# A nanobody against a serine/threonine protein kinase from core chlorophytes

Target, a non-specific serine/threonine protein kinase or one domain of it: MVKQRMGSVDVAGEVACLRERVVGLRLANLYDLNSKTYVLKLAKSGSEGEKVFLLLESGSRLHTVQVIRDKPDAPSNFCLKLRKHLRTRRLEGVRQLGVDRVVDFTFGAGDTAYHLILEMYAQM

Starting nanobody, numbered sequentially rather than by an antibody scheme: DVQLVESGGGLVQPGGSLRLSCAASESTFSRSSYAWYRQGPGEQRELVAVISSGKMIIYADSVKGRFTISRDNAKNMVYLLMSNLRPEDTAVYYCNRLGGEPWGQGTQVTVSS

A model of the two together, with the target as the first chain:
Amino acid sequence: MVKQRMGSVDVAGEVACLRERVVGLRLANLYDLNSKTYVLKLAKSGSEGEKVFLLLESGSRLHTVQVIRDKPDAPSNFCLKLRKHLRTRRLEGVRQLGVDRVVDFTFGAGDTAYHLILEMYAQM
Amino acid sequence: DVQLVESGGGLVQPGGSLRLSCAASESTFSRSSYAWYRQGPGEQRELVAVISSGKMIIYADSVKGRFTISRDNAKNMVYLLMSNLRPEDTAVYYCNRLGGEPWGQGTQVTVSS
Repeated sequence: MVKQRMGSVDVAGEVACLRERVVGLRLANLYDLNSKTYVLKLAKSGSEGEKVFLLLESGSRLHTVQVIRDKPDAPSNFCLKLRKHLRTRRLEGVRQLGVDRVVDFTFGAGDTAYHLILEMYAQM
Repeated sequence: DVQLVESGGGLVQPGGSLRLSCAASESTFSRSSYAWYRQGPGEQRELVAVISSGKMIIYADSVKGRFTISRDNAKNMVYLLMSNLRPEDTAVYYCNRLGGEPWGQGTQVTVSS
């Protein structure tokens, strides 16, 4: 059962499991379901093999999902512009930053890499 | 009809810090995503950092760990805190709504000894 809000220890456990499953996959697509909820579609390079959908909800949760429910008909401008920079990049790392409830997803290597930062803190 | 005014640039020594500010005059600020871009001499404009309305943040690897993007929805402000500045950070920095046009004047950051 996915907790409504994840504590630091819960985040560490989820990150460890995710790292084993998703590091090395490439970002096939990015979707935003609403202003705080995003889905990463990850797939093996050059393969029609398994796809992994990773749900990121800021302030709340991080986990895989089987399907994308309630996807808007069209992506937001945010997603469209970010796809330009992130699509096809290999997910090189998933790291919790210290003991904070902050996760860093590293896409690509070298000077063209980007870091996607998910904060799990409650909104003020 | 959207106006974005960048400020806070200047001349700074390597290793120094600057805080750039972006004032937005629009009623949809809290629902909009903003980004900082920079353009060095003879270079193409590049994305530096993005902050979505939902606090999803993206950094270019070249600035991750040194730069911090933030926003204040009450004041309609976007900020870029730049630390440990290097000569290669020298550029005109632009704030804009993600994917927005037109571009403002920008604010010059020069890192030189």

All structures and binding effects described here come from computation, not experiment.

## Round 1: Ile57Thr

Ile57Thr, in the binder's CDR2, is predicted to impair binding. Ile57 forms a backbone hydrogen bond with target Ile117, on a β-strand, and rests against its side chain. The smaller, polar threonine may suit this neighbor less well, but the variant cannot be placed reliably on the target. The starting sequence remains the working design.

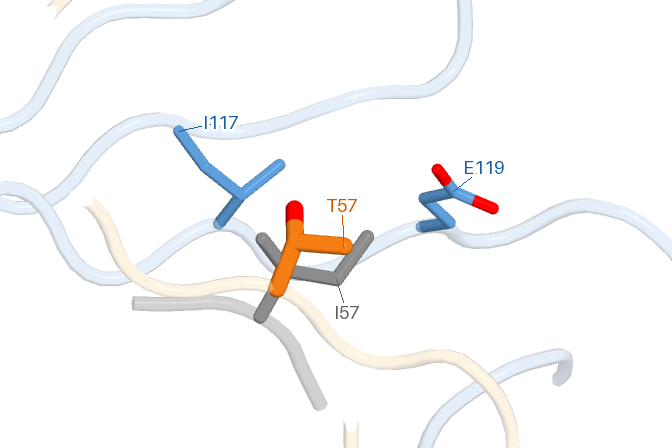
Ile57Thr laid onto the earlier pose near target Ile117 and Glu119, with the old side chain gray, the new one orange and target residues blue. Dashes in these pictures mark polar contacts in a single prediction; only those that persist from model to model count as bonds in the text.

## Round 2: Gly54Asn

Gly54Asn, also in CDR2, ranks lower and is dropped. The glycine's backbone hydrogen-bonds to Ser58 in a target loop. With asparagine the binding geometry becomes uncertain, so the fate of that bond is unknown.

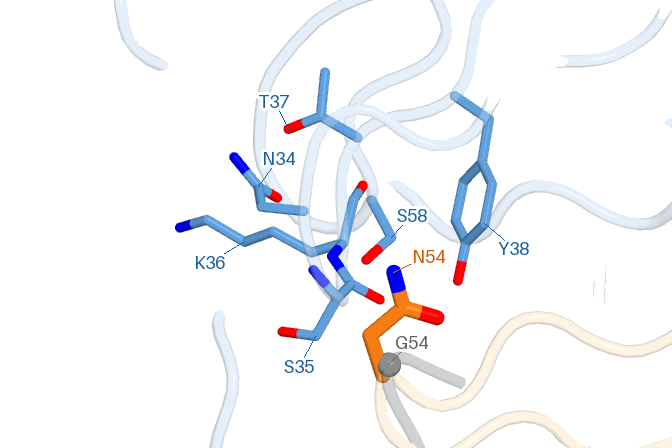
Gly54Asn laid onto the earlier pose near target Ser35, Lys36 and Ser58.

## Round 3: Leu98Pro

Leu98Pro, in CDR3, leaves predicted binding essentially unchanged. Leucine touches Phe78 and Lys81 on a target helix, whereas proline reaches only Lys81. The contact with Phe78 therefore seems dispensable here. The working design retains leucine.

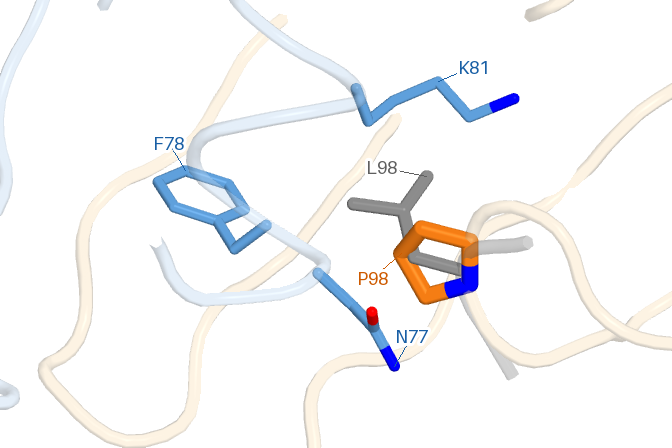
Leu98Pro beside target Asn77, Phe78 and Lys81.

## Round 4: Gly54Leu

The predicted effect of Gly54Leu is negative. As with asparagine, no dependable arrangement replaces the one in which Gly54 bonds to target Ser58. Neither a small amide nor a branched hydrocarbon helps in this setting, and glycine stays.

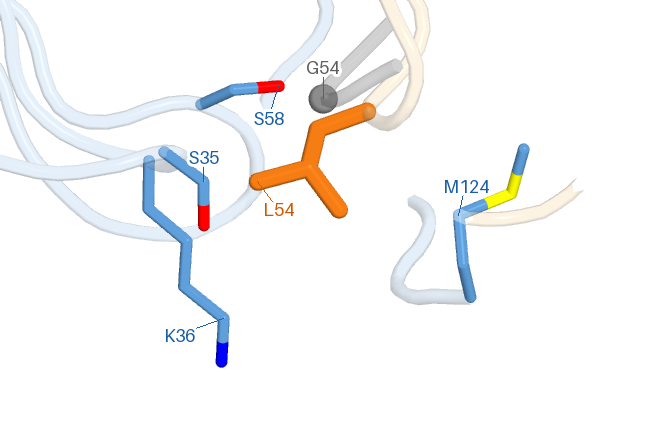
Gly54Leu near target Ser35, Lys36 and Ser58.

## Round 5: Ile51Pro

With Ile51Pro in CDR2, the nanobody is predicted to bind more tightly. Isoleucine has no steady contact with the target, and proline only grazes target Phe78. Further along, binder Lys55 gains a backbone hydrogen bond with target Glu119, although binder Ile57 loses its side-chain contact with Ile117.

Proline restricts the backbone, so it may act indirectly, shaping CDR2 for longer pairing with the target strand. Pro51 enters the working design.

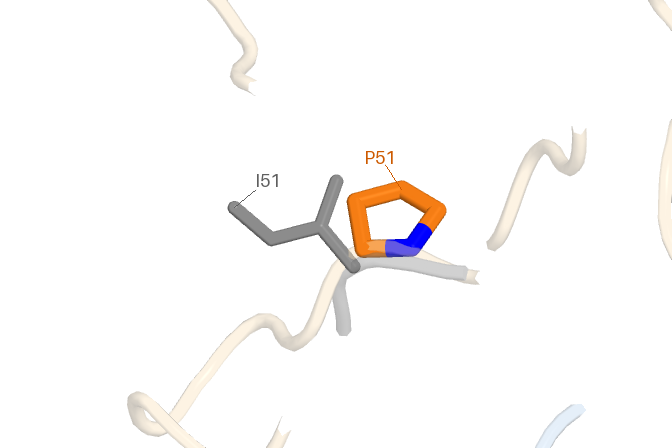
Ile51Pro, with no target residue close enough to be drawn.

## Round 6: Ser33Val/Gly54Asp/Ile58Val

Ser33Val/Gly54Asp/Ile58Val ranks lower. In CDR1, Val33 only brushes target Phe78, which serine contacted more fully. In CDR2, Asp54 meets target Lys36 and hydrogen-bonds to Ser58, while Val58 keeps isoleucine's target partners, Leu82, Tyr114 and Leu116.

The shorter valine may fill that hydrophobic site less well, but the loss cannot be assigned to any one mutation. None is kept.

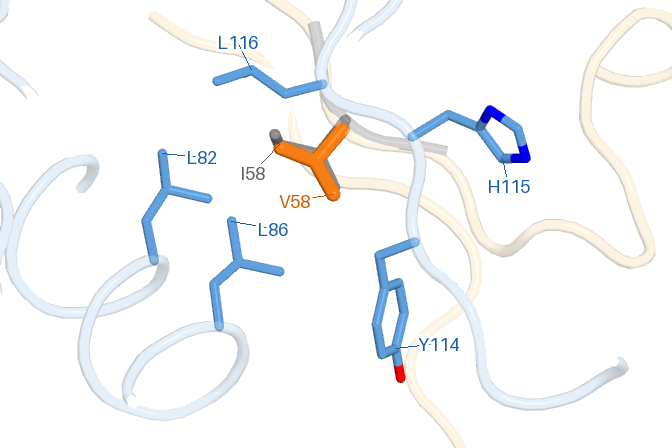
Ile58Val among target Leu82, Leu86, Tyr114 and Leu116.

## Round 7: Ser32Tyr

Ser32Tyr, in CDR1, is predicted to impair binding severely. Serine makes no lasting target contact, and the tyrosine variant has no trustworthy placement, so contacts offer no explanation. The working design keeps Ser32.

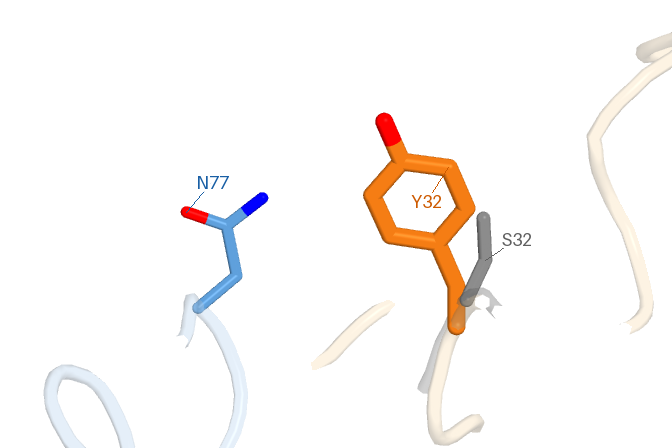
Ser32Tyr laid onto the earlier pose near target Asn77.

## Round 8: Ile58Leu

Ile58Leu is predicted to improve binding. Leucine preserves the contacts with target Leu82, Tyr114 and Leu116 and adds Leu86. The two isomers are equal in size, but leucine branches farther from the backbone, which probably suits this hydrophobic site between helix and strand.

Other contacts shift too. Binder Val50 reaches target Lys81, binder Met56 meets target Leu56, and the backbone bond to target Ser58 passes from Gly54 to Lys55. Binder Ser33 and Leu47 lose touch with target Phe78 and Tyr114, respectively. Leu58 is carried forward.

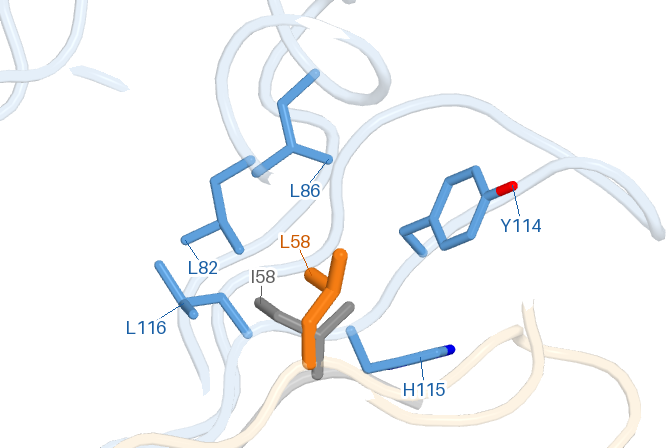
Ile58Leu among target Leu82, Leu86, Tyr114 and Leu116.

## Round 9: Ser33Ala

Ser33Ala ranks below the working design and is set aside. Neither side chain steadily touches the target, yet two hydrogen bonds disappear elsewhere: binder Ser53 to the backbone of target Ser35, and binder Lys55 to target Ser58. In this sequence, removing the hydroxyl may affect how neighboring CDR2 sits.

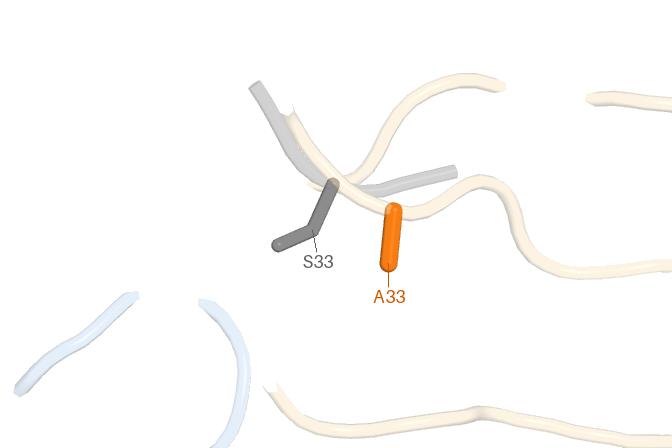
Ser33Ala, with no target residue near enough to be shown.

## Round 10: Gly54Tyr

For Gly54Tyr the predicted effect is positive. Glycine now only skims target Ser35 and Ser58, whereas tyrosine lies against Lys36 and Ser58 and bonds to Ser58 through its backbone. Binder Leu47 regains target Tyr114, although the hydrogen bonds from binder Ser53 and Lys55 to these target loops are lost, as is binder Met56's contact with Leu118.

A flat ring may cover the lysine's hydrocarbon stem while tolerating polar surroundings. Asparagine and leucine were tried before Pro51 and Leu58 arrived, so context may also explain the contrast. Tyr54 joins the working design.

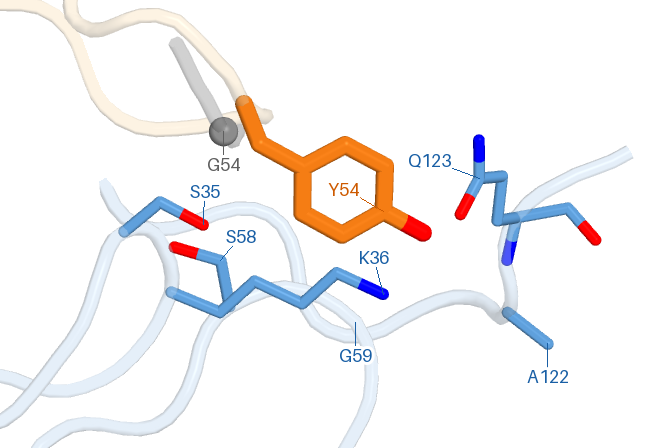
Gly54Tyr beside target Ser35, Lys36 and Ser58.

## Round 11: Ser33Ile/Pro51Ile/Tyr59Asn

Ser33Ile/Pro51Ile/Tyr59Asn ranks far lower and is discarded. In the working design, Ser33 now touches target Asn77, Pro51 grazes Phe78, and Tyr59 pairs with the backbone of target His115 while leaning on Ile117.

The variant's position on the target is unresolved. Added bulk at 33, the missing proline and the lost aromatic ring could each contribute.

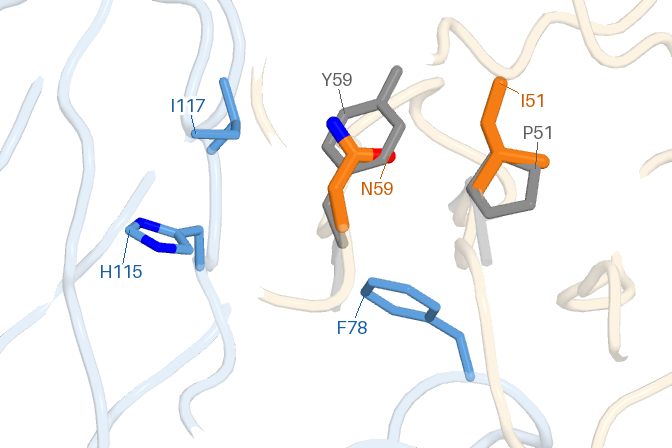
Tyr59Asn and Pro51Ile laid onto the earlier pose near target Phe78, His115 and Ile117.

## Round 12: Val50Glu

The Val50Glu variant, altered in CDR2, is predicted to bind more weakly. Glutamate keeps valine's contacts with target Phe78 and Lys81 and adds a salt bridge to Lys81, while binder Leu58 gains target His85. Stripping water from a carboxylate beside a phenyl ring probably costs more than the ion pair returns. Val50 stays.

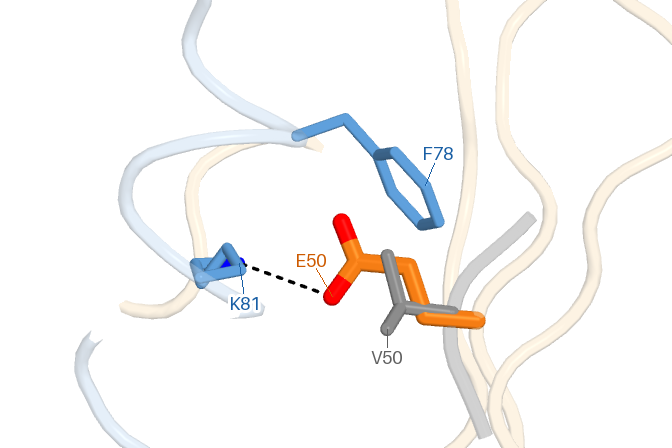
Val50Glu against target Phe78 and Lys81.

## Round 13: Ile57Leu

Ile57Leu probably ranks lower, though the result is uncertain. Both residues form the backbone bond with target Ile117, and leucine adds side-chain contacts with Ile117 and Glu119, so the contacts do not explain a loss.

Isoleucine may suit this strand-like segment by being both β-branched and hydrophobic, whereas leucine and threonine each offer only one of those properties. Ile57 is retained.

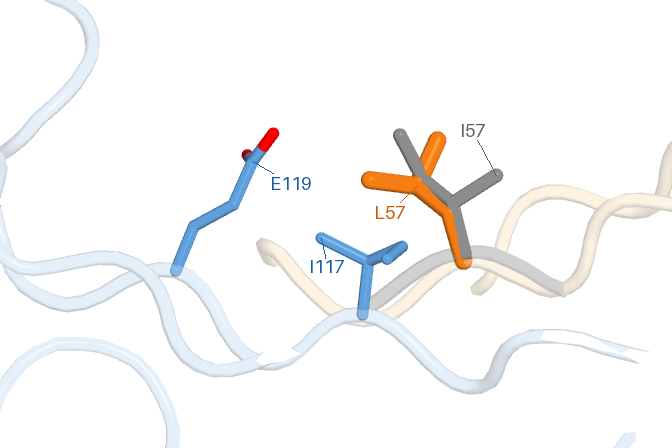
Ile57Leu beside target Ile117 and Glu119.

## Round 14: Ser32Tyr/Ser33Ala/Leu98Gly

Together, Ser32Tyr/Ser33Ala/Leu98Gly are predicted to improve binding. Tyr32 meets target Asn77, where Ser32 had no steady contact. Ser33 touched only Asn77, but Ala33 contacts both Asn77 and Phe78 and makes backbone hydrogen bonds to Asn77 and Lys81. Leu98 lightly touched Asn77 and Lys81, and Gly98 brushes only the latter. Binder Lys55 also gains target Ala122.

Ser32Tyr and Ser33Ala each ranked lower alone in earlier designs. Removing the leucine may let CDR1 approach the target helix, but no variant isolates that effect, and the intervening mutations may matter. All three enter the working design.

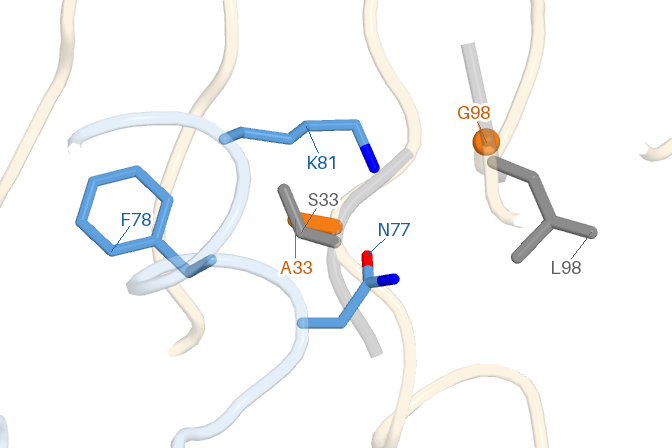
Ser33Ala and Leu98Gly near target Asn77, Phe78 and Lys81.

## Round 15: Ser52Phe

Ser52Phe, in CDR2, has a negative predicted effect. Serine sits against target Phe78. Phenylalanine instead reaches target Leu30, Tyr38, Leu82, Leu86 and Leu116, with a backbone hydrogen bond to Tyr38, and nearby CDR2 residues gain contacts too.

However, binder Tyr32 and Ala33 both lose their hold on target Asn77. The ring seems to enter the hydrophobic site at the expense of CDR1's fit against the helix. Ser52 is kept.

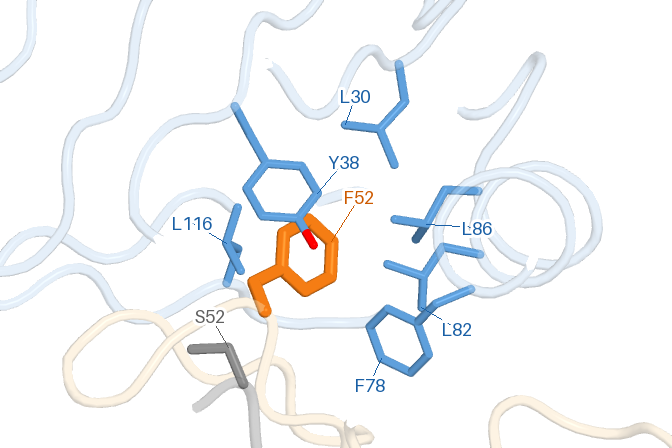
Ser52Phe among target Leu30, Tyr38, Phe78, Leu82, Leu86 and Leu116.

## Round 16: Ala33Ser/Pro51Ile/Tyr54Gly

Ala33Ser/Pro51Ile/Tyr54Gly, which restores three starting residues, is predicted to bind much more weakly. Ser33 hydrogen-bonds to target Asn77 and Phe78 but lacks alanine's backbone bond to Lys81. Ile51, like proline, only grazes Phe78. Gly54 keeps the backbone bond to target Ser58 but gives up the ring's contacts with Lys36 and Ser58.

Binder Tyr32 also loses target Asn77, and binder Lys55 loses its pairing with target Glu119. That pairing first appeared with Pro51, which is consistent with a shaping role for proline, though the three reversions cannot be separated. The working design is unchanged.

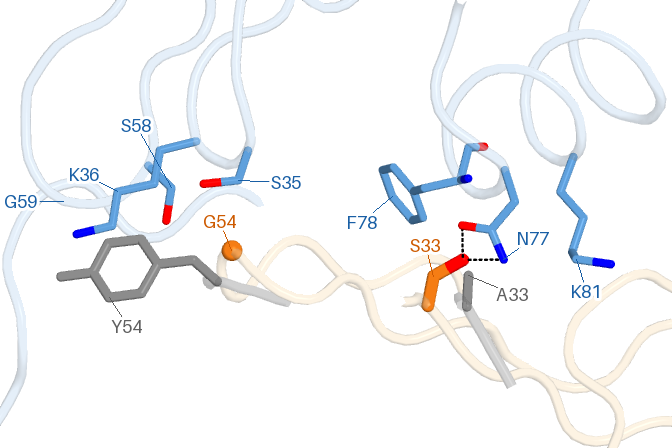
Ala33Ser and Tyr54Gly near target Lys36, Ser58, Asn77, Phe78 and Lys81.

## The final design

The best design overall comes from round 14 and carries Ser32Tyr/Ser33Ala/Ile51Pro/Gly54Tyr/Ile58Leu/Leu98Gly. It ranks far above the starting nanobody, and its interface is predicted with confidence.

Final sequence: DVQLVESGGGLVQPGGSLRLSCAASESTFSRYAYAWYRQGPGEQRELVAVPSSYKMILYADSVKGRFTISRDNAKNMVYLLMSNLRPEDTAVYYCNRGGGEPWGQGTQVTVSS

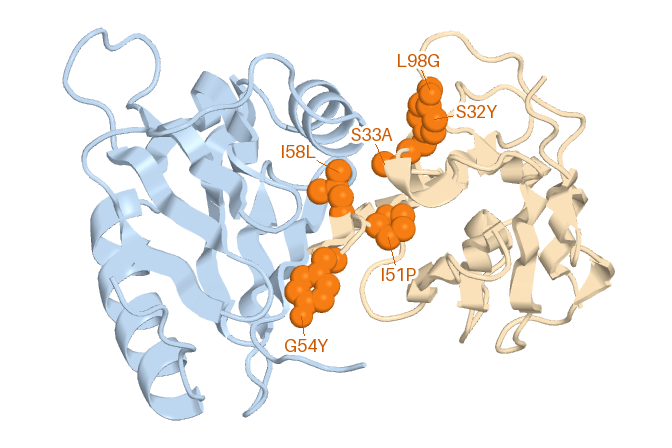
The whole final complex, with the target pale blue, the binder pale orange and the side chains that differ from the start as orange spheres.

## What this target wants from a binder

The predictions favor a binder that pairs along an exposed target strand. The backbones of binder Lys55, Ile57, Tyr59 and Asp61 bond to target Glu119, Ile117, His115 and Ala113, respectively. Isoleucine is the preferred side chain at 57, and proline at 51 appears to support the arrangement. Binder Lys55 and Lys64 add salt bridges to target Glu119 and Asp104, though neither lysine was varied.

Between strand and helix, the modelled interface calls for hydrophobic side chains of moderate size. Binder Leu58 fits target Leu82, Leu86, Tyr114 and Leu116, while the unvaried Met56 meets target Tyr38, Leu56, Phe78 and Leu116. Beside target Phe78, nonpolar Val50 and small Ser52 are favored. At the rim, Tyr54 covers target Lys36 and Ser58. Near target Asn77 and Lys81, Tyr32, Ala33 and Gly98 are favored as a set.

The predictions argue against a negative charge at 50, a bulky ring at 52, threonine and probably leucine at 57, and asparagine or leucine at 54, at least in the starting sequence. They also caution against introducing Tyr32 or Ala33 alone. Extra contacts appear to help only when the rest of the interface can accommodate them.